# Editing an antibody Fv against a UPF0102 protein

An arginine sat in a loop of the target, UPF0102 protein SAMN02745196_00321, where both chains of the starting antibody Fv reached it. The site also took in a neighbouring helix and several strand residues.

Target sequence: MKCFNKSIGSYGEDLAENYLRNLGYIILDKNFRCNLGEIDLVCKYKDIICFIEVKSRFSNNFGYPCESIGIAKQNQLIRLSKYYITKFNLRNFNCRFDALEVSFDMNYSTPIINFIQDAFRLY

Starting Fv: VH: EVQLLQSGAELVRPGALVKLSCKASGFSILDYLMHWVKQRPEQGLEWFGWINSELDDIIYDPKFQGKASITADTSSNTAYLQLSSLTSEDTAVYYCAGLPVIGKISIYWGQGTSVTVSS VL: DVLMTQTPLSLPVSLGDQASISCRSSQSLVNKVGNSLLEWYLQKPGQSPKLLIYKASNRYSGVPDRFSGSGSGTDFTLKISRVEAEDLGVYYCFQDLHDPYTFGGGTKLEIK

Predicted complex (target, then binder):
Amino acid sequence: MKCFNKSIGSYGEDLAENYLRNLGYIILDKNFRCNLGEIDLVCKYKDIICFIEVKSRFSNNFGYPCESIGIAKQNQLIRLSKYYITKFNLRNFNCRFDALEVSFDMNYSTPIINFIQDAFRLY
Amino acid sequence: EVQLLQSGAELVRPGALVKLSCKASGFSILDYLMHWVKQRPEQGLEWFGWINSELDDIIYDPKFQGKASITADTSSNTAYLQLSSLTSEDTAVYYCAGLPVIGKISIYWGQGTSVTVSS
Amino acid sequence: DVLMTQTPLSLPVSLGDQASISCRSSQSLVNKVGNSLLEWYLQKPGQSPKLLIYKASNRYSGVPDRFSGSGSGTDFTLKISRVEAEDLGVYYCFQDLHDPYTFGGGTKLEIK
């Protein structure tokens, strides 16, 4: 099993990829980095390019709401999305900004995924 | 109404400098790639480059680097093309065009600016 | 630079004819998501270019359905099923995947 060499954050991102593929998303990039910052996952779903922030958590407390993406990170993702779309010439696509939380509980074998589509708007 | 309005015709001497403007109405140039295209008399179209003014990102055709300078002023919603060291090879119509960065394709062209370089 | 080769350079037609214009690129125009970034423009005398087709085969808003684009990768075709007088002018293919972006040399559609 190849996960022996991965950090917990990297493992959470792998789980996120598999979850999204099962929903019909096409993974375009992971851990995309440029001078403006980093995007955890970039996916295509139909005519939409999705920029997804992935958060991994360990929690013994169930029921906590998924945290919203802070204003600073929102602004960074907006600029990154325009950079990404321009760099890869993704003509005639709308974009969406999503949050995906992977919650690990050491008392349970299966992580819980909370996928929030359209977590914030460009305008 | 959405439009790109370019500056008027220029008659200039060799070696001079000219700055052409392209003012957008009905949209913000912050949301668009602003392109410049050259067309010499009775010849084809030649792309110069684009500016993404939100990211301060500019791409040139290397053949025109040093000849052309593309800028934008977001407060006036205007893109600019500056041409330096003009020669007869710079006699052409210069077009600006706007293409949205995100969303459904919609392209807007300016009417073109004629530049004539004569001694 | 990506070389865009259009054929023919001149295409004389009668009104009502079918017209076919070819464009070949020296490199693949397929982007990260599988779209071919090939556009077709029409320029009439004294006017700015007008977009007809984007992504090789998609008609731009307001373009009549007698225009169709086909092809992918490196070989592309614009067809006009029945030429009308308003279709006369110079047609350009254009690629906007590889820097610098490049136009084809143009095809003049004119009356015989």

All structures and binding outcomes here were computed, and none was measured. Numbering runs sequentially along each chain, and binder residues are marked heavy-chain or light-chain.

## Candidate 1

The edits were heavy-chain D to F at position 57 and K to L at 104, and light-chain D to Y at 96. Heavy-chain D57 had grazed target Y83, and heavy-chain K104 target N92 and N94. Light-chain D96 had salt-bridged target R91 and hydrogen-bonded target N89 through its backbone.

Swapped into the starting Fv, the edits severely impaired predicted binding, so the start remained the working design. No reliable pose emerged to explain why, though crowding near target R91 was one possibility.

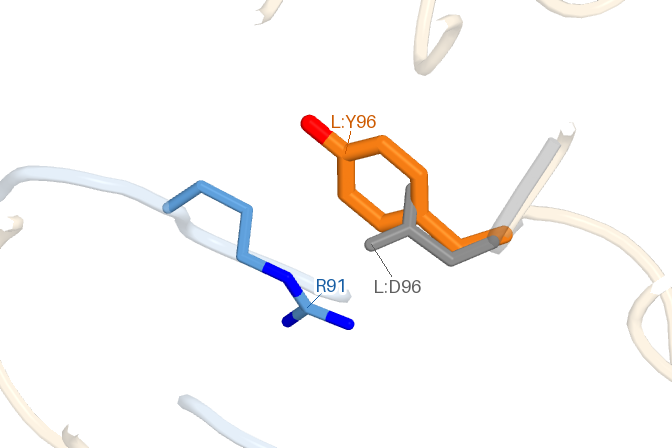
Light-chain D to Y at 96, overlaid on the earlier pose, with the old side chain gray, the new one orange and target R91 blue. These views use one predicted model apiece and draw its polar contacts as dashes; the text goes by what most predictions agree on, which may be fewer bonds.

## Candidate 2

The heavy-chain edits were N to R at position 52 (CDR-H2), which had brushed target T86, and V to T at 101 (CDR-H3), which had rested against target K82.

With these introduced, predicted binding weakened sharply, and neither was kept. The complex could not be modelled with confidence. Added positive charge and polarity may have suited the surroundings of target K82 poorly.

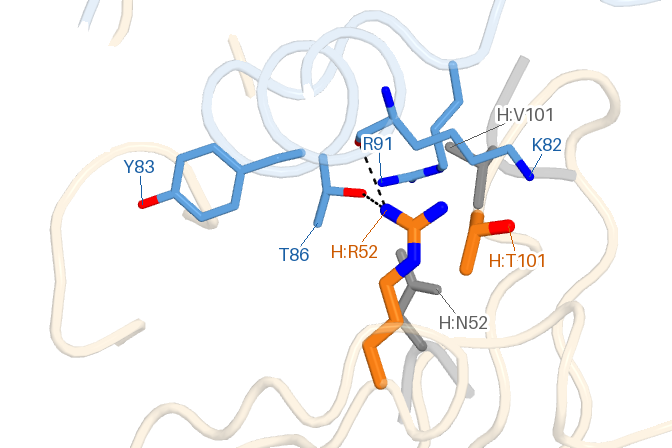
Heavy-chain N to R at 52 and V to T at 101, with target K82, Y83, T86 and R91.

## Candidate 3

The same heavy-chain sites, beside target T86 and K82, changed from N to L at position 52 and V to I at 101.

Built from the working design, this variant was the stronger predicted binder and replaced it. Heavy-chain I101 reached target I85 as well as K82, while heavy-chain L52 made only light contact. Isoleucine's extra carbon probably fitted the helix better, although the edits were not separated.

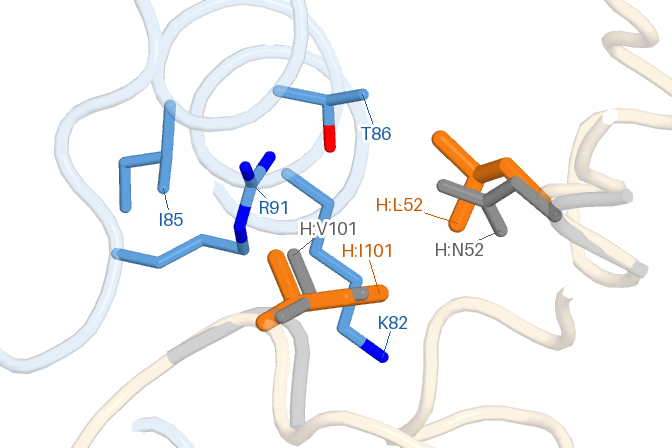
Heavy-chain V to I at 101 and N to L at 52, with target K82, I85, T86 and R91.

## Candidate 4

Heavy-chain L to T at position 30 came with light-chain K to R at 55 and D to W at 96. The leucine's backbone had hydrogen-bonded target K82, the lysine had engaged target R91 and N92, and the aspartate target N89 and R91.

This binder was predicted to underperform the working design and was dropped. The tryptophan lay against target N89 and R91, but the salt bridge vanished, as did the hydrogen bonds from the other edited positions. Aromatic packing apparently did not repay those losses.

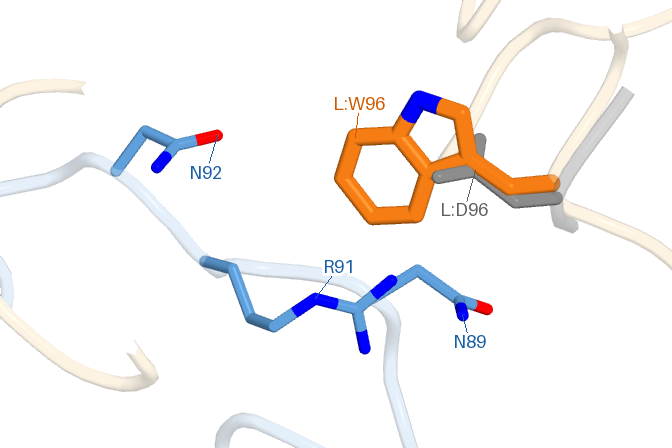
Light-chain D to W at 96, with target N89, R91 and N92.

## Candidate 5

The edits were heavy-chain L to F at position 33 and E to R at 54, and light-chain N to D at 35. The old residues had, respectively, pressed on target T86, salt-bridged target K82 and skimmed target F93.

Against the working design, the prediction was far weaker, and nothing was carried forward. No trustworthy pose resulted, but an arginine facing target K82 plausibly turned attraction into repulsion.

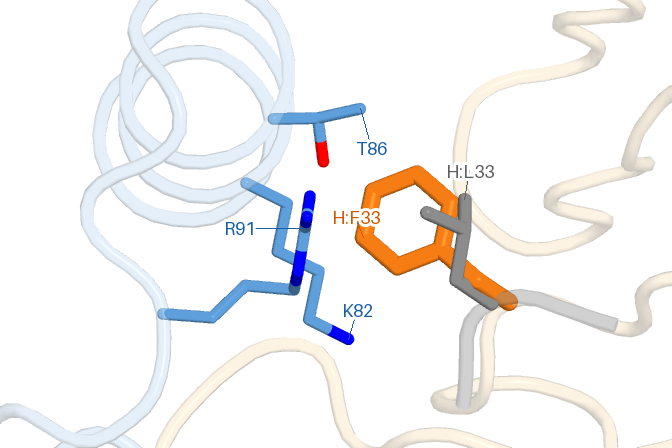
Heavy-chain L to F at 33, overlaid on the earlier pose, with target K82, T86 and R91.

## Candidate 6

Heavy-chain I to W at position 101 joined light-chain K to F at 32 and Y to Q at 101. The isoleucine had touched target K82 and I85, and the lysine target L28, D29, Y84 and F88. The tyrosine had hydrogen-bonded target N89.

According to the model, the set likely diminished binding, so it was discarded. The tryptophan additionally reached target S81 and L122, and the phenylalanine traded polar bonds for packing. Light-chain positions 101 and 31 both lost hydrogen bonds to target N89, which may have outweighed the added surface.

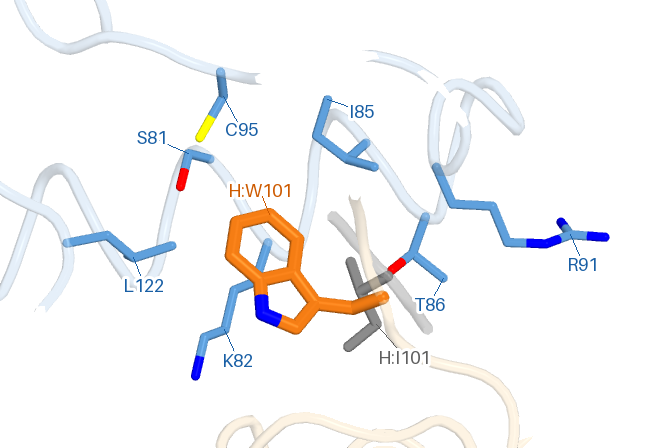
Heavy-chain I to W at 101, with target S81, K82, I85 and L122 among its neighbours.

## Candidate 7

The edits were heavy-chain L to I at position 55, and light-chain K to I at 32 and L to Q at 97. Heavy-chain L55 had lain against target L36, R79 and Y83, and light-chain L97 against target N89. The lysine's contacts had included a salt bridge to target D29.

Placed in the working design, the edits boosted predicted binding and were kept. Heavy-chain I55 retained its partners, light-chain Q97 only grazed target N89, and light-chain I32 settled against target F88 and L90. That hydrophobic patch may have suited a branched aliphatic residue well enough to offset the lost polar bonds.

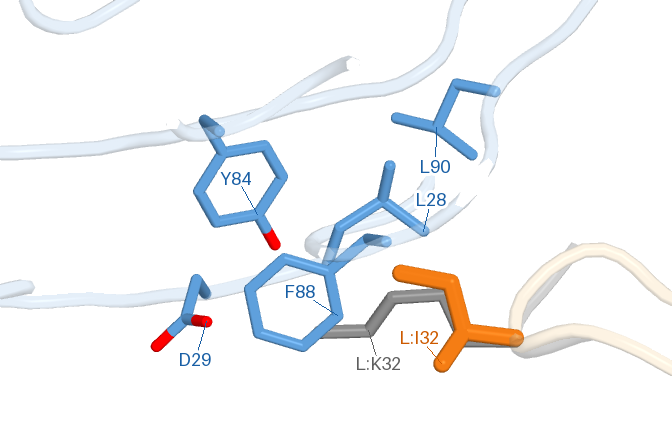
Light-chain K to I at 32, with target L28, D29, Y84, F88 and L90.

## Candidate 8

Heavy-chain E to D at position 54 and P to K at 100 came with light-chain N to T at 35. The glutamate had touched target R79 and salt-bridged target K82, the proline had lacked a steady partner, and the asparagine had brushed target F93.

Once these were introduced, predicted binding improved, and this became the working design. Heavy-chain D54 kept the salt bridge and added a backbone hydrogen bond to target R79, while light-chain T35 stayed peripheral. The backbones of heavy-chain K100 and I101 now bonded to target N92, suggesting that removing proline let CDR-H3 fit more closely.

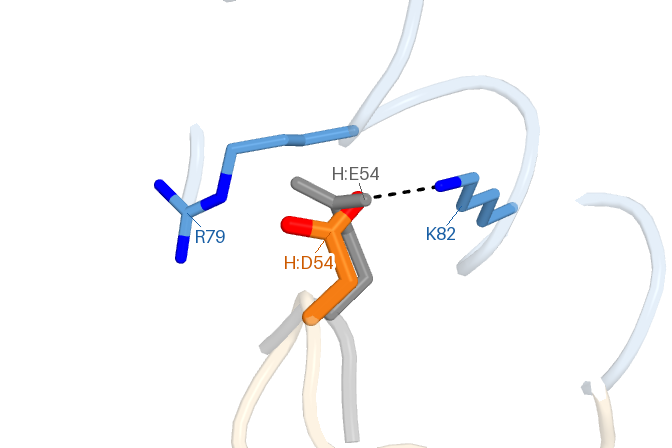
Heavy-chain E to D at 54, with target R79 and K82.

## Candidate 9

The edits were heavy-chain G to Y at position 103, and light-chain N to G at 31 and L to P at 37. The glycine had paired backbone to backbone with target F93. The asparagine had hydrogen-bonded the backbone of target N89, a residue the leucine also touched.

The modelled binder fell short of the working design and was set aside. The tyrosine reached target C95, R121 and L122, but both old hydrogen bonds disappeared, along with those from heavy-chain K100 and I101 to target N92. The ring may have displaced CDR-H3 while CDR-L1 loosened.

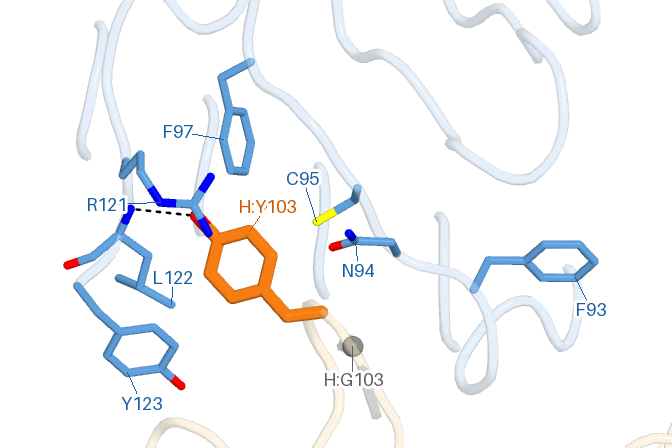
Heavy-chain G to Y at 103, with target residues including F93, C95, R121 and L122.

## Candidate 10

Heavy-chain I to K at position 101 and I to L at 102 joined light-chain I to E at 32. The heavy-chain pair had covered target K82, I85, C95 and L122, and light-chain I32 target F88 and L90.

Relative to the working design, predicted binding was much weaker, and the edits were dropped. The pose was too uncertain to interpret, though placing charges against hydrophobic patches was a likely cost.

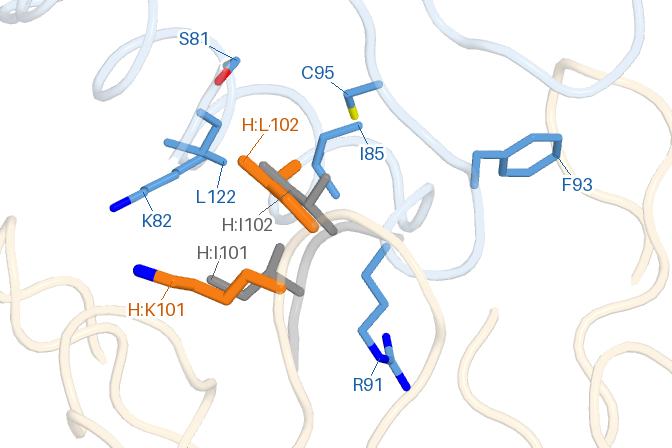
Heavy-chain I to L at 102 and I to K at 101, with target residues including K82, I85, C95 and L122.

## Candidate 11

The edits were heavy-chain L to M at position 99, which had skimmed target R91 and N92, and light-chain D to G at 96, which had salt-bridged target R91.

The model suggested little or no effect on binding, and the working design stood. The methionine remained marginal. The glycine lost the salt bridge but kept the backbone hydrogen bond to target R91, and light-chain Q97 gained packing with target N89. The bridge thus seemed dispensable here.

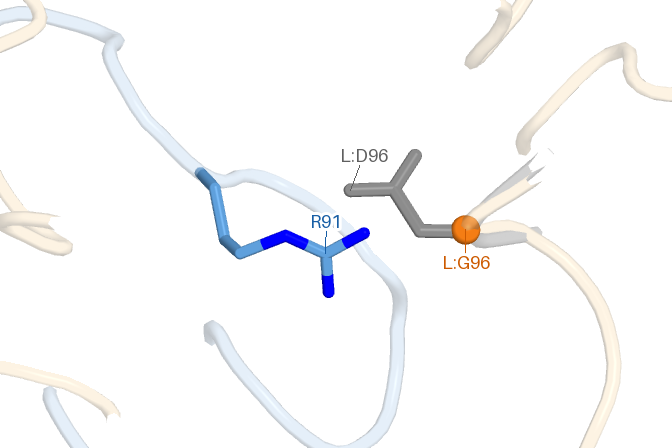
Light-chain D to G at 96, with target R91.

## Candidate 12

Heavy-chain L to R at position 99 came with light-chain N to I at 31 and I to T at 32. The leucine had grazed target R91 and N92, the asparagine had bonded to target N89, and the isoleucine had covered target F88 and L90.

Swapped into the working design, these edits impaired predicted binding and were not kept. The arginine hydrogen-bonded target N92 but sat near the like-charged target R91. Light-chain I31 exchanged its hydrogen bond for packing, and light-chain T32 had no steady contact. Any of these changes could have contributed.

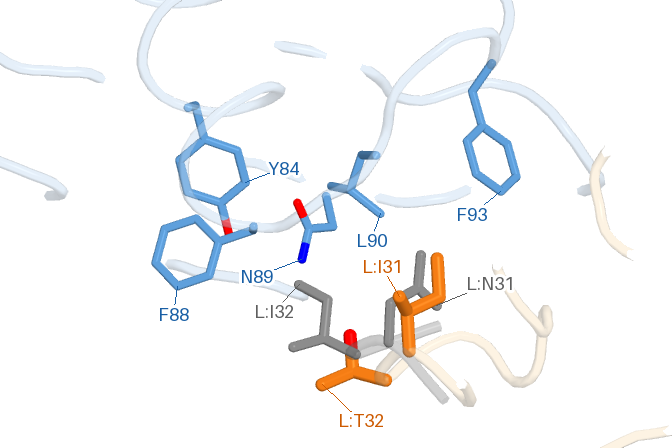
Light-chain N to I at 31 and I to T at 32, with target Y84, F88, N89, L90 and F93.

## Candidate 13

The edits were heavy-chain G to H at position 103, and light-chain N to Q at 31 and Y to F at 101. The old residues had hydrogen-bonded target F93, N89 and R91, respectively.

When these were introduced, predicted binding weakened, leaving the working design unchanged. The histidine and glutamine preserved their bonds, but phenylalanine, lacking a hydroxyl, did not. Heavy-chain K100 and I101 again lost their bonds to target N92, hinting that bulk in place of the glycine disturbed CDR-H3.

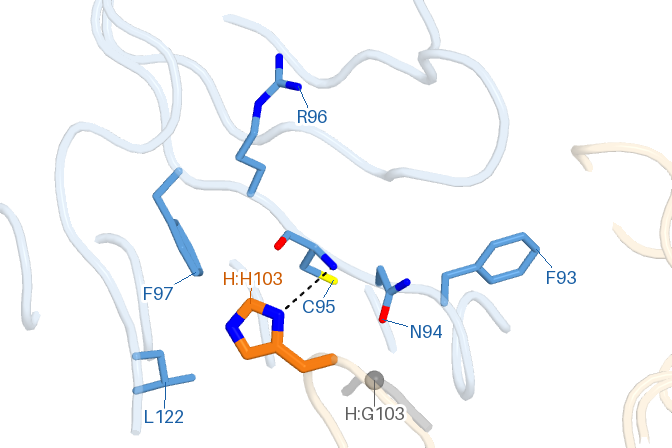
Heavy-chain G to H at 103, with target residues including F93, C95 and L122.

## Candidate 14

Heavy-chain L to M at position 99, at the edge of target R91 and N92, was paired with light-chain V to A at 33. The valine had nestled among target L28, K44, L90 and F93.

Built from the working design, the variant was the weaker predicted binder and was dropped. The alanine no longer reached target L28 or L90. Because the methionine changed little and had been tolerated in candidate 11, the shortened light-chain residue was the likelier cause.

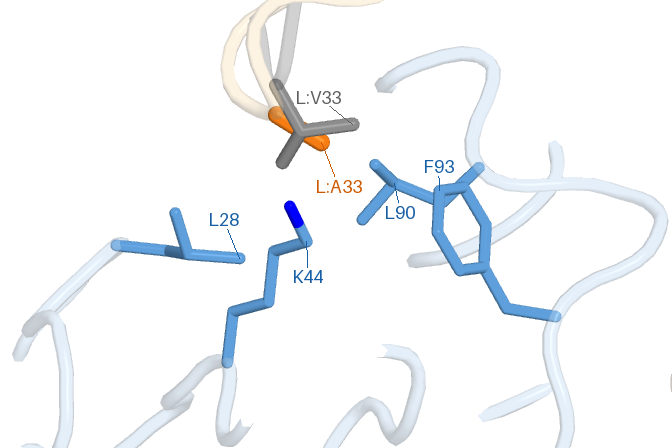
Light-chain V to A at 33, with target L28, K44, L90 and F93.

## Candidate 15

The edits were heavy-chain L to D at position 33 and I to Q at 55, and light-chain N to F at 31. The leucine had brushed target T86 and R91, the isoleucine had lain against target L36, R79, K82 and Y83, and the asparagine had bonded to target N89.

The binder was predicted to trail the working design by a wide margin and was discarded. With no dependable pose, lost packing and hydrogen bonding remained only a guess at the cause.

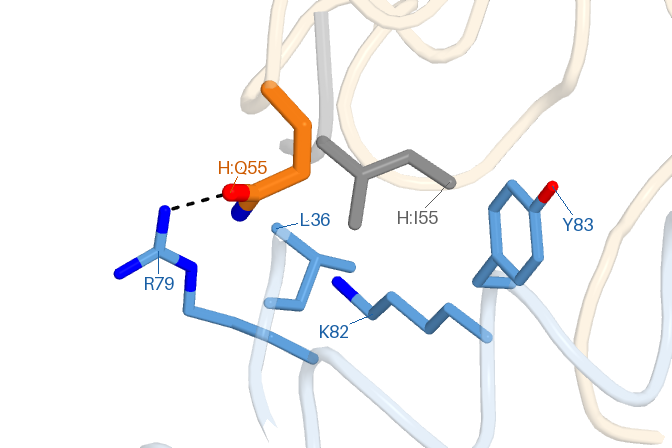
Heavy-chain I to Q at 55, with target L36, R79, K82 and Y83.

## The resulting design

Candidate 8 was the best overall, with far better predicted binding than the start. It accumulated heavy-chain L52, D54, I55, K100 and I101, and light-chain I32, T35 and Q97.

Final Fv: VH: EVQLLQSGAELVRPGALVKLSCKASGFSILDYLMHWVKQRPEQGLEWFGWILSDIDDIIYDPKFQGKASITADTSSNTAYLQLSSLTSEDTAVYYCAGLKIIGKISIYWGQGTSVTVSS VL: DVLMTQTPLSLPVSLGDQASISCRSSQSLVNIVGTSLLEWYLQKPGQSPKLLIYKASNRYSGVPDRFSGSGSGTDFTLKISRVEAEDLGVYYCFQDQHDPYTFGGGTKLEIK

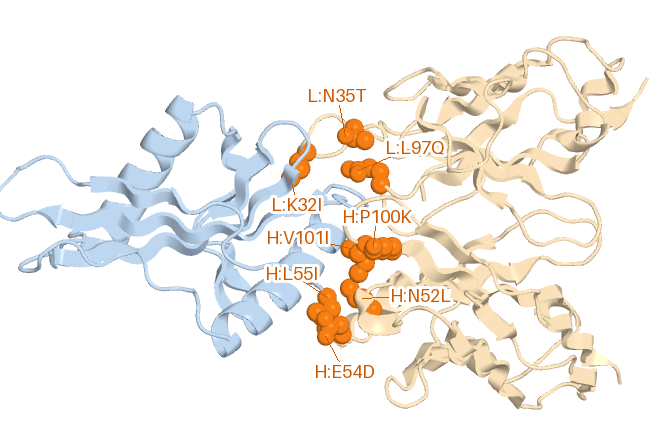
The final complex, with the target pale blue, the binder pale orange and side chains that differ from the start as orange spheres.

## What the predictions favored

Edits came in groups, so preferences at single positions remained inferences. Along the target helix, the predictions favored acidic residues at heavy-chain 31 and 54 facing target K82, with branched hydrophobic residues at heavy-chain 55, 101 and 102. Similar side chains, light-chain I32 and V33, suited the patch around target L28, F88, L90 and F93.

At the target loop from N89 to F93, they favored hydrogen bonds. These came from light-chain N31, K55 and Y101 and from the CDR-H3 backbone, with lysine at heavy-chain 100 and glycine at heavy-chain 103. Beside target R91, light-chain 96 tolerated aspartate or glycine.

The predictions argued against positive charge at heavy-chain 52, 54 or 99, and against polar or shortened side chains on the hydrophobic patches. Rings at heavy-chain 101 and 103 or light-chain 96 appeared only in weaker predicted binders, even when they touched more of the target.